# Substitutions in a minibinder against precorrin-2 C20-methyltransferase

The target was a bacterial precorrin-2 C20-methyltransferase.

Target sequence: MKGTFYVVGVGPGDPELITLKAVRILRDCPVWLTPAAQKNGNSTALAIASSNVSTKEKIILSHHFPMKKIHMGKTPDGEVKDAWEKAAALINEQLEAGNDVALPTLGDPAIYCTGFYVYETLLKLNPDAAIQIIPGISAIGATAAVATTPLCLGDDRVAVIPAIFESDRIRDILLQFDAVVFMKVYKTMDRLVPLLEELDLLDKAVLVERTSMADQRVHHDLKAVLNQELHYFSTLIVRKS

Starting binder sequence: MDLYELIYDGDYEGLYNYLKDLGLTDEQANRIIRIAKQMETEEFAPDLYDHIEDLVEEYIEENNQ

Predicted complex (target, then binder):
């Protein structure tokens, strides 16, 4: 009688945007895995989960994922790989004991989620592990709602671009797609704004920081954001139509 | 302690002193600390740590002309 591992999307920030299924799974799992970048960190995903489900009777497994020490000449793959293997081993121990384990995940697990790296590592360790993915409202959908804009209608094509910036590739994507979503743009806006201006797309773009959270900020004047410090959780939508 | 350990520990007083010893101004050091504090709510933020490293290096270059 082995437990199941759940990667649980808890939505983009607003506790009311969690799904009923996510709440049930979180309530039913005796064990939650809560990775943290800092020693005493408290993830946004955990904050959302714990605002919806009491943690009083839960076993909370806090696990450090290294921030990466790439400038010291050591391979960052080894240290990060060890952290995922340790997380997978902690999960597998609970599953073998018959305990269900939940990994609360900000937004939707399908979209740039670290939980899939843990999932893949767990399957290498235990190929027979029972695993389920619980979807959630993504930052993409939440940002579109905040901006009161569709991402796509009819035959529209949408691209979702990670934080890595390659000027020529990004230009081609902006020309090719009807809408483009840029994730985690906090350090790339100084390069994105000139490109959008070159393509006459500045007035087609909206930037949202910490979408669906209490301290959300919405920016329609993208030149003005170049003088501001942007939060890590920032999403840019460019919609041509 | 190095930059990584100070940020991991959330030791912002130590981080400030470390940055000042590298030659950063008060405003530059305080900016780095504001960015580092965003990791308090993160599970895995290598891009943010890399960004901090890049900023520190850039500030050292600026201050040396």
């Amino acid at each position: 009688m082995k437990g199941t591992f759940y990667v649980v999307g808890v939505g983009p920030g607003d506790p009311e945007l969690i799904t009923l299924k996510a709440v049930r799974i979180l309530r039913d799992c005796p064990v939650w895995l809560t990775p943290a970048a800092q020693k005493n960190g408290n993830s946004t995903a955990l904050a959302i989960a714990s605002s919806n489900v009491s943690t009083k009777e839960k076993i909370i497994l806090s696990h450090h994922f290294p921030m990466k020490k790439i400038h010291m000449g050591k391979t960052p793959d080894g240290e990060v790989k060890d952290a995922w293997e340790k997380a997978a081993a902690l999960i597998n121990e609970q599953l073998e004991a018959g305990n269900d384990v939940a990994l609360p995940t900000l937004g939707d697990p399908a979209i740039y989620c670290t939980g899939f790296y843990v999932y893949e590592t767990l399957l290498k360790l235990n190929p027979d592990a029972a695993i389920q993915i619980i979807p959630g409202i993504s930052a993409i959908g939440a940002t579109a709602a905040v901006a009161t804009t569709p991402l796509c209608l009819g035959d529209d094509r949408v691209a979702v671009i990670p934080a890595i910036f390659e000027s020529d590739r990004i230009r081609d994507i902006l020309l090719q797609f009807d809408a483009v979503v840029f994730m985690k743009v906090y350090k790339t806006m100084d390069r994105l704004v000139p490109l959008l201006e070159e393509l006459d797309l500045l007035d087609k773009a909206v930037l949202v920081e910490r979408t669906s959270m209490a301290d959300q900020r919405v920016h329609h004047d993208l030149k003005a954001v170049l003088n501001q410090e942007l939060h890590y959780f920032s999403t840019l939508i460019v919609r041509k139509s | 302690m190095d930059l990584y350990e100070l940020i991991y520990d959330g030791d912002y007083e130590g981080l400030y002193n470390y940055l000042k010893d590298l030659g950063l101004t008060d405003e530059q050091a305080n900016r780095i600390i504001r960015i580092a504090k965003q990791m308090e709510t993160e599970e895995f933020a290598p891009d943010l740590y890399d960004h901090i490293e890049d900023l520190v290096e850039e500030y050292i270059e600026e201050n040396n002309q």

All structures and binding effects described here were predicted by computation, and none was measured.

1. H51Y strengthened predicted binding to the target. In the binder's fourth helix, histidine had rested against target Y186 and K187, and tyrosine kept both partners. Its larger ring may have covered the neighbouring aromatic ring and the lysine's hydrocarbon stem more fully. This candidate became the template, meaning the best design so far, from which the next was made and against which it was judged.

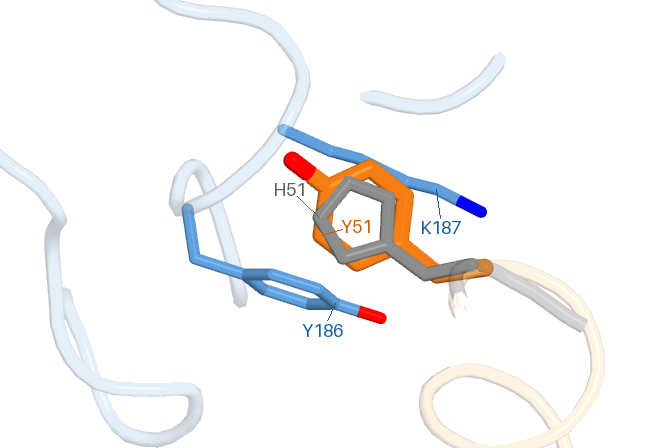
H51Y beside target Y186 and K187, with the old side chain in gray, the new one in orange and target residues in blue. Here and below, any dashes link polar atoms that lie close in one sampled model; some don't hold up in repeat predictions, and the text doesn't count them.

2. The L48F candidate was predicted to perform worse than the template. Leucine, also in helix 4, had touched target Y186 and Y232, whereas phenylalanine touched only Y232. The rigid ring perhaps fitted less well between the two tyrosines, and new contacts from binder M39 and E43 apparently did not compensate.

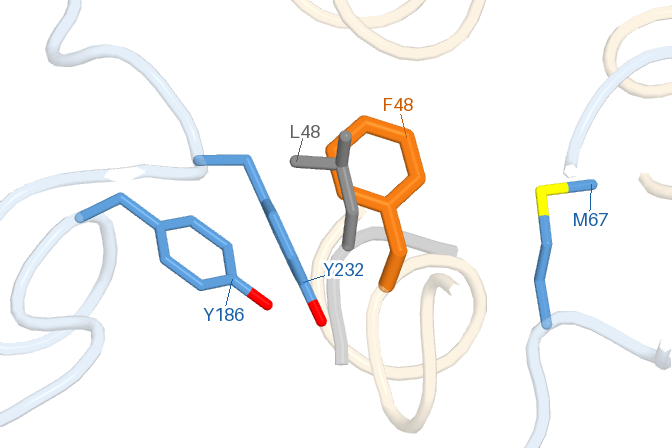
L48F with target M67, Y186 and Y232.

3. With L48R, predicted binding suffered badly. The binder could not be placed reliably, so there were no new contacts to inspect. A plausible cause was the cost of pushing a charged group into the space that leucine had filled against target Y186 and Y232.

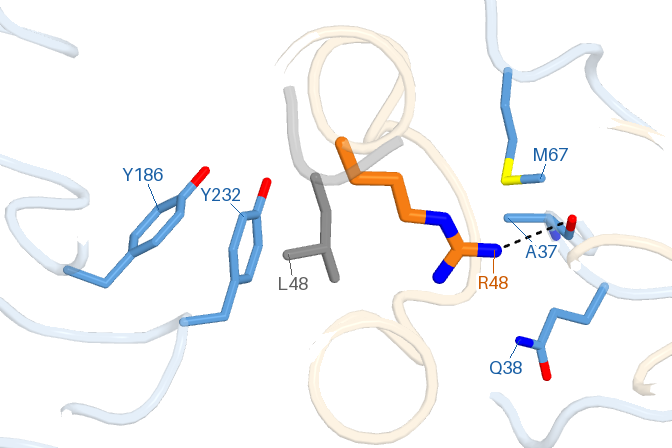
L48R with target A37, Q38, M67, Y186 and Y232.

4. Once E40I+A45V was introduced, the modelled interaction weakened sharply, leaving no dependable structure of the complex. Binder E40, in helix 3, had formed a backbone hydrogen bond with target N42, while binder A45, in the following loop, had only grazed target A37, M67 and Y232. Both replacements branch close to the backbone and might have strained this segment, but their effects could not be separated.

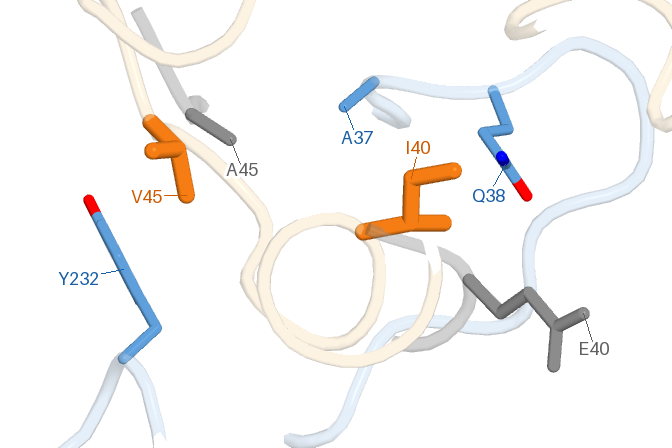
E40I+A45V laid onto the earlier design's pose, near target A37, Q38 and Y232.

5. Following Q38K+E43A, the binder was expected to bind far less tightly, and its position became uncertain. Binder Q38, in helix 3, had lain against target H231 and hydrogen-bonded to the backbone of Y232. Binder E43, in the loop, had touched target P35 and S43 and shared a backbone bond with A37. Lysine lacks glutamine's amide and alanine has little reach, so either substitution could have been responsible.

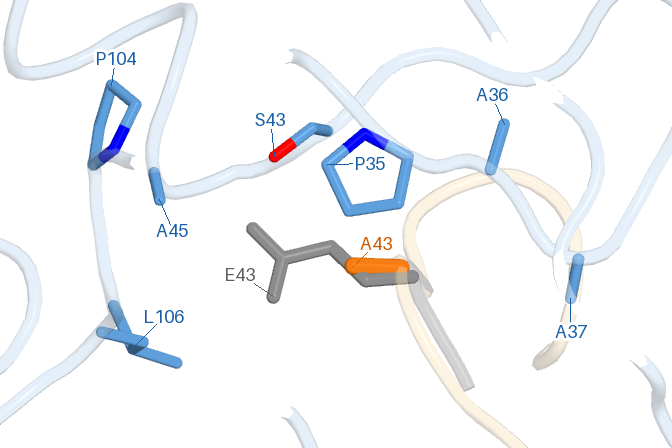
E43A with target P35, A37, S43 and their neighbours.

6. E42L+L48F strengthened predicted binding. At loop position 42, leucine kept the backbone bond to target A37 and the contact with Y232, and added F233. Binder F48 now reached both target Y186 and Y232. Elsewhere, binder D47 gained a salt bridge to target K184, and binder Y8 and A45 gained packing contacts.

Because L48F alone had hurt the same template, the gain pointed to E42L, whose nonpolar side chain probably suited the aromatic pair better than a carboxylate did. Both substitutions entered the template.

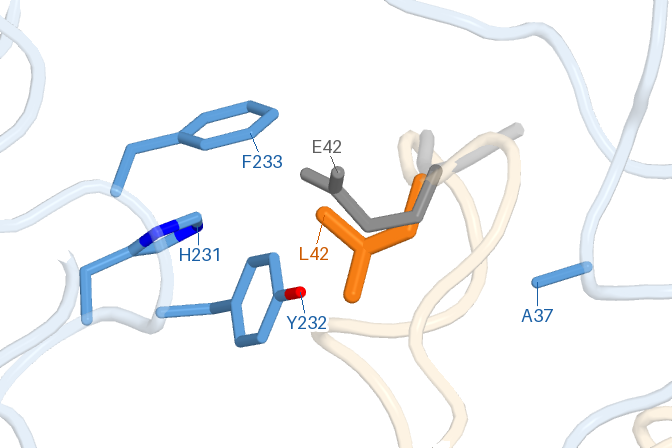
E42L with target A37, H231, Y232 and F233.

7. The Q38M+L42E candidate performed far worse than the template in the predictions and yielded no trustworthy arrangement. Methionine could not offer the hydrogen bond that binder Q38 had made to the target Y232 backbone, and glutamate returned a charge to the position facing target Y232 and F233. Both changes may have contributed.

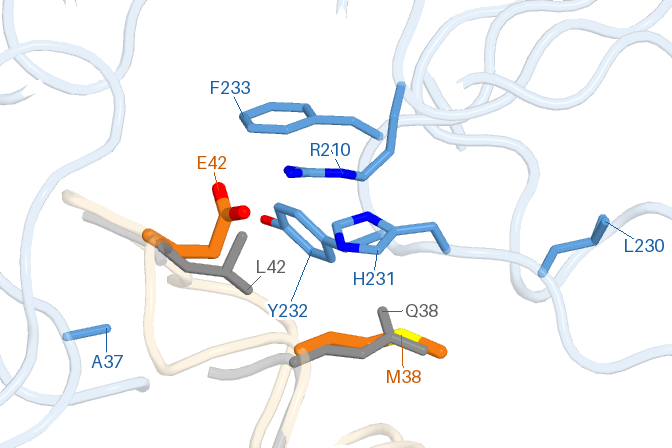
Q38M+L42E with target A37, H231, Y232 and F233.

8. With E43I+F44Y, computed binding suffered. In the binder's loop, I43 kept the contacts of glutamate and added target F65. Y44 stayed against target F65, W84 and T114 but lost P66 and Y117. A hydrogen bond from binder T41 to target T44 also disappeared, as did the salt bridge to target K184. These losses may have outweighed the added packing, though neither substitution could be singled out.

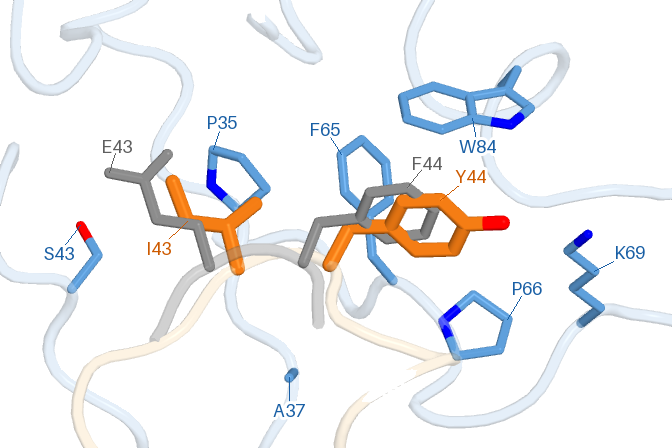
E43I+F44Y with target P35, S43, F65, P66 and W84.

9. Once L42W was introduced, the predicted interaction weakened. Tryptophan retained leucine's partners and also reached target H231, while binder E43 gained hydrogen bonds. However, binder Y4 lost its bond to target H64, and binder I35 and A45 came away from target E229 and Y232, respectively. The bulky ring seemed to gain local contact at the expense of the fit elsewhere.

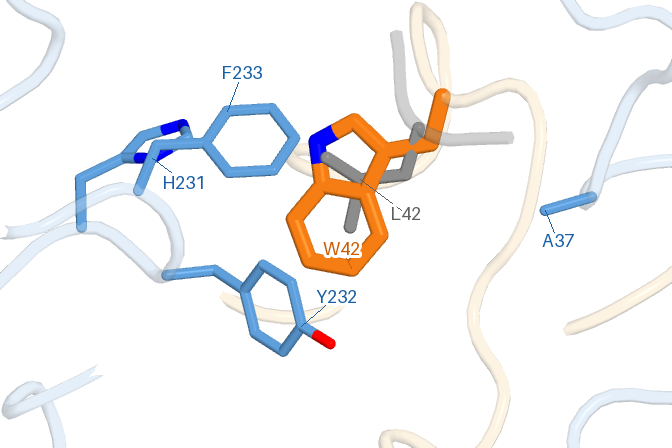
L42W with target A37, H231, Y232 and F233.

10. Following F48L+I60V, the binder was expected to bind about as tightly as the template, which was retained. Leucine touched target Y186 and Y232 as phenylalanine had, and its backbone bonded to Y186, but the salt bridge to target K184 and binder Y8's contact with target A37 were lost. Position 60, further along helix 4, made no lasting target contact in either form. With L42 present, position 48 therefore appeared to accept either hydrophobic residue.

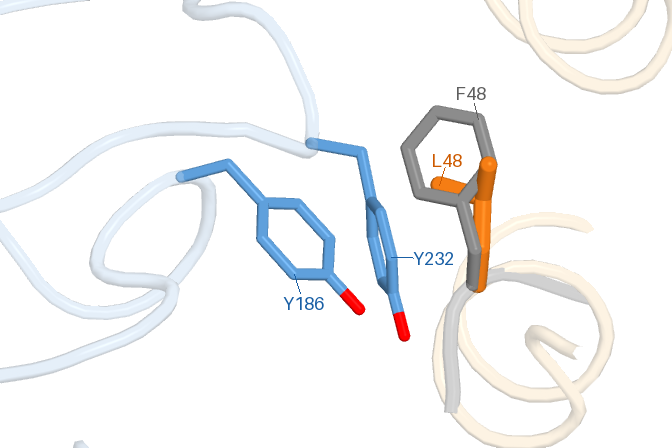
F48L with target Y186 and Y232.

11. T41E+F44Y strengthened binding in the model. At the end of helix 3, threonine had held target T44 through its backbone alone. Glutamate kept a backbone bond and added side-chain hydrogen bonds to target T44 and H231, a salt bridge with R210 and contact with F233. Binder Y44 again kept target F65, W84 and T114 while losing P66 and Y117.

The new polar network made E41 the likelier source of the gain, although it was never tested alone. Both substitutions were carried into the template.

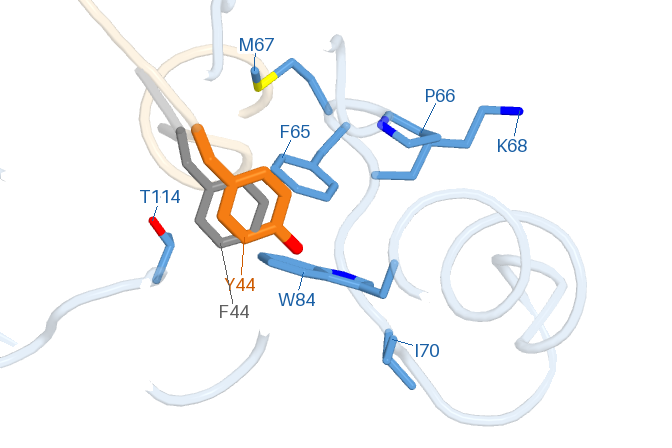
F44Y with target F65, P66, W84 and T114.

12. The E41Q+P46E candidate was predicted to perform worse than the template. Glutamine still hydrogen-bonded to target R210 and H231, but lost the salt bridge and the F233 contact. At the start of helix 4, proline's packing against target M67, K68 and K69 gave way to a glutamate salt bridge with K184 and a hydrogen bond to Y232. The new polar contacts apparently did not repay what was lost across the two positions.

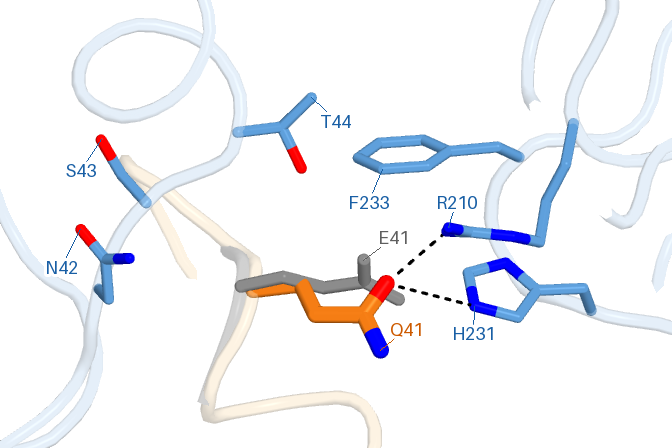
E41Q with target T44, R210, H231 and F233.

13. With E41R+Y44F, predicted binding suffered greatly. Arginine engaged target N42 and kept backbone bonding to T44, but abandoned R210, H231 and F233. Phenylalanine kept tyrosine's partners and added target V80. Since F44 had served in earlier templates, the charge reversal near target R210 was the more plausible cause.

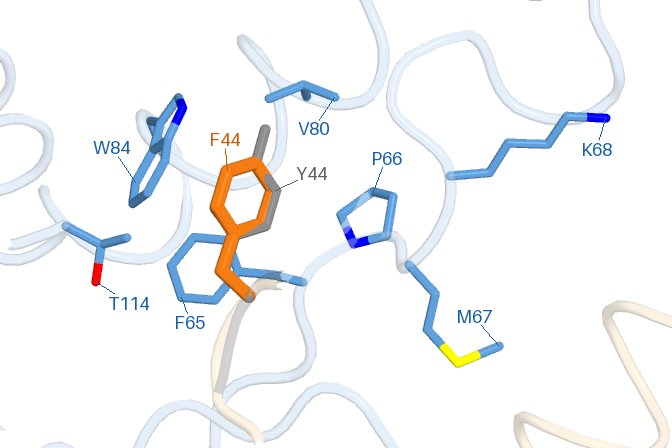
Y44F with target F65, V80, W84 and T114.

14. Once Y8M+L42E was introduced, the computed interaction weakened severely, and no bound position could be assigned with confidence. Binder Y8, in helix 1, had lain across target Q38, K39 and H64, with a backbone bond to K39. This candidate removed that broad ring together with the leucine facing target Y232 and F233, so it probably disturbed two separate patches.

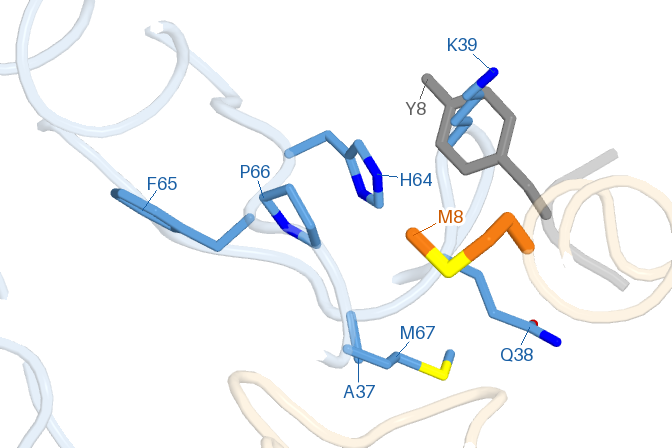
Y8M with target Q38, K39 and H64.

15. Following Q38E+L42S, the binder was expected to bind much less tightly. Binder E38 bonded to target H231 but no longer to the Y232 backbone. The small, polar S42 kept only target F233, losing Y232 and the backbone bond to A37. The binder also moved on the target, and its Y4 and I7 lost hydrogen bonds to target M67 and Q38, respectively. Binder positions 38 and 42, singly or together, thus seemed to help set its orientation.

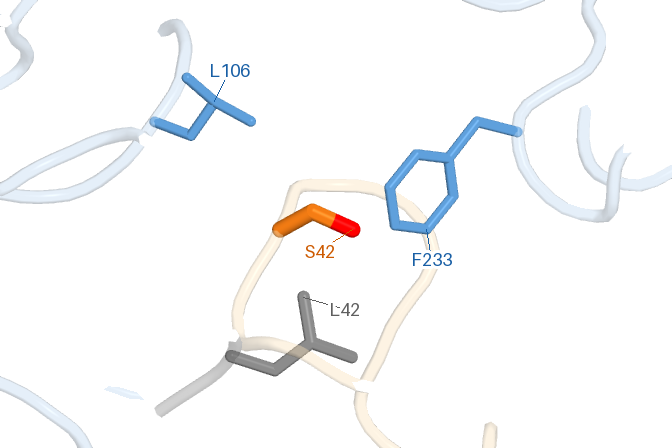
L42S near target L106 and F233, with the old binder laid onto the new pose.

16. Y4F+A45S weakened predicted binding. In helix 1, phenylalanine still touched target M67, but without the hydroxyl it lost the hydrogen bonds to H64 and the M67 backbone. In the loop, serine only brushed target Y232, against which alanine had been seated. Either the lost bonds or the looser packing could have explained the result.

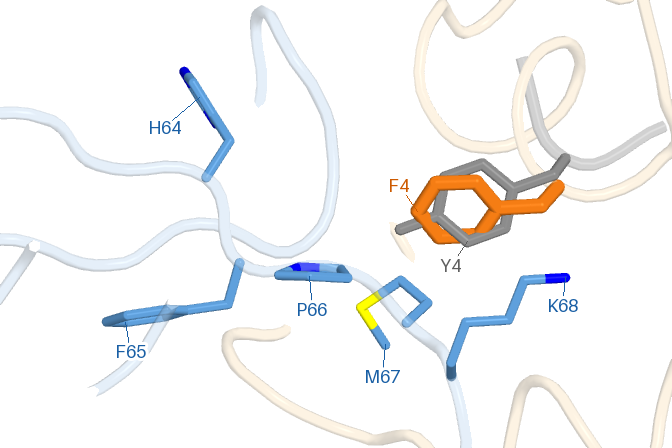
Y4F with target H64, M67 and nearby residues.

17. The Y4F+Y8L candidate performed worse than the template in the predictions. Binder F4 lost the same hydrogen bonds as before, while L8 held on to target K39 but no longer reached target Q38 or H64. A new salt bridge from binder D9 to target K39 did not rescue it. Both setbacks involving Y4F suggested that the hydroxyl mattered, though each included another substitution.

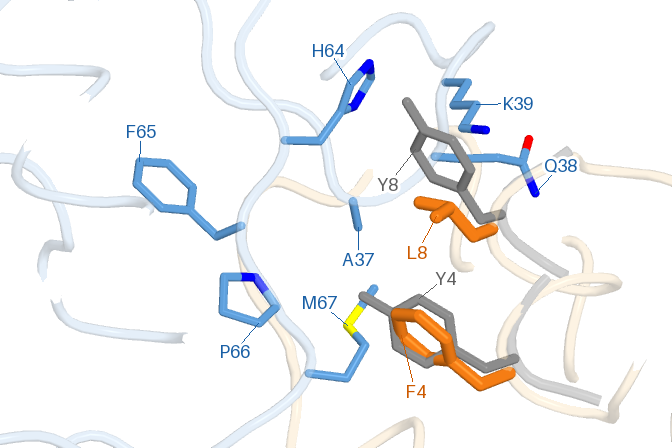
Y4F+Y8L with target Q38, K39, H64 and M67.

18. With Y8E+Y49F, modelled binding suffered. Binder E8 gained a salt bridge with target K39 and a hydrogen bond to H64, but lost contact with target Q38. Position 49, in helix 4, touched target M67 with either ring. Meanwhile, binder Y4 lost its bond to target H64 and binder Y44 left target F65, so favourable-looking charge pairing may have come at a cost to neighbouring contacts.

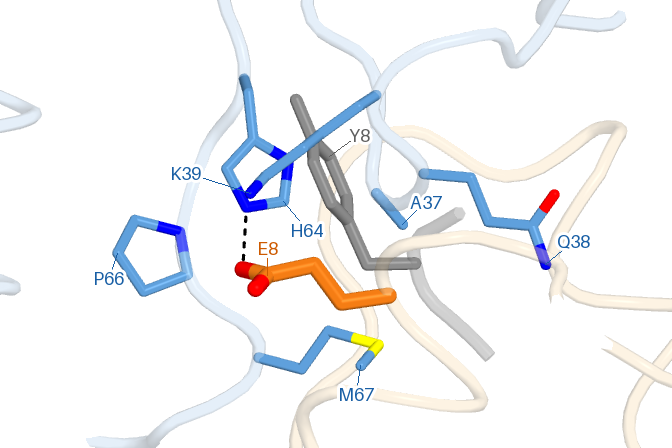
Y8E with target Q38, K39, H64 and M67.

The best design overall was candidate 11, which carried T41E+E42L+F44Y+L48F+H51Y. It was predicted to bind far better than the starting design, and its interface was modelled with confidence.

Final binder sequence: MDLYELIYDGDYEGLYNYLKDLGLTDEQANRIIRIAKQMEELEYAPDFYDYIEDLVEEYIEENNQ

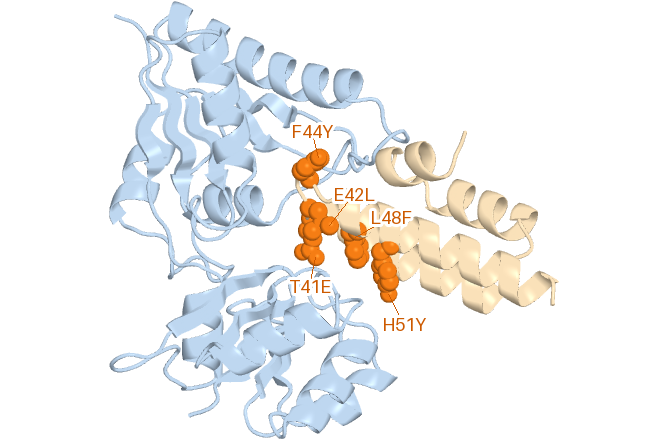
The final complex, with the target in pale blue, the binder in pale orange and side chains that differ from the start as orange spheres.

Taken together, the predictions favored an interface centred on the binder's stretch from the end of helix 3 into helix 4. They preferred glutamate at 41, facing target R210, T44 and H231, and a medium-sized hydrophobic residue, leucine, at 42 against target Y232 and F233. Position 48 accepted leucine or, alongside L42, phenylalanine, and tyrosine was preferred to histidine at 51 against target Y186 and K187. An aromatic ring at 44 met target F65, W84 and T114, with no clear choice between phenylalanine and tyrosine.

On the less direct evidence of paired substitutions, the predictions also favored keeping the binder's tyrosines at 4 and 8 and its glutamine at 38, along with E40, E43, A45 and P46. They disfavored arginine at 48 and tryptophan at 42 and, within pairs, arginine or glutamine at 41 and glutamate or serine at 42.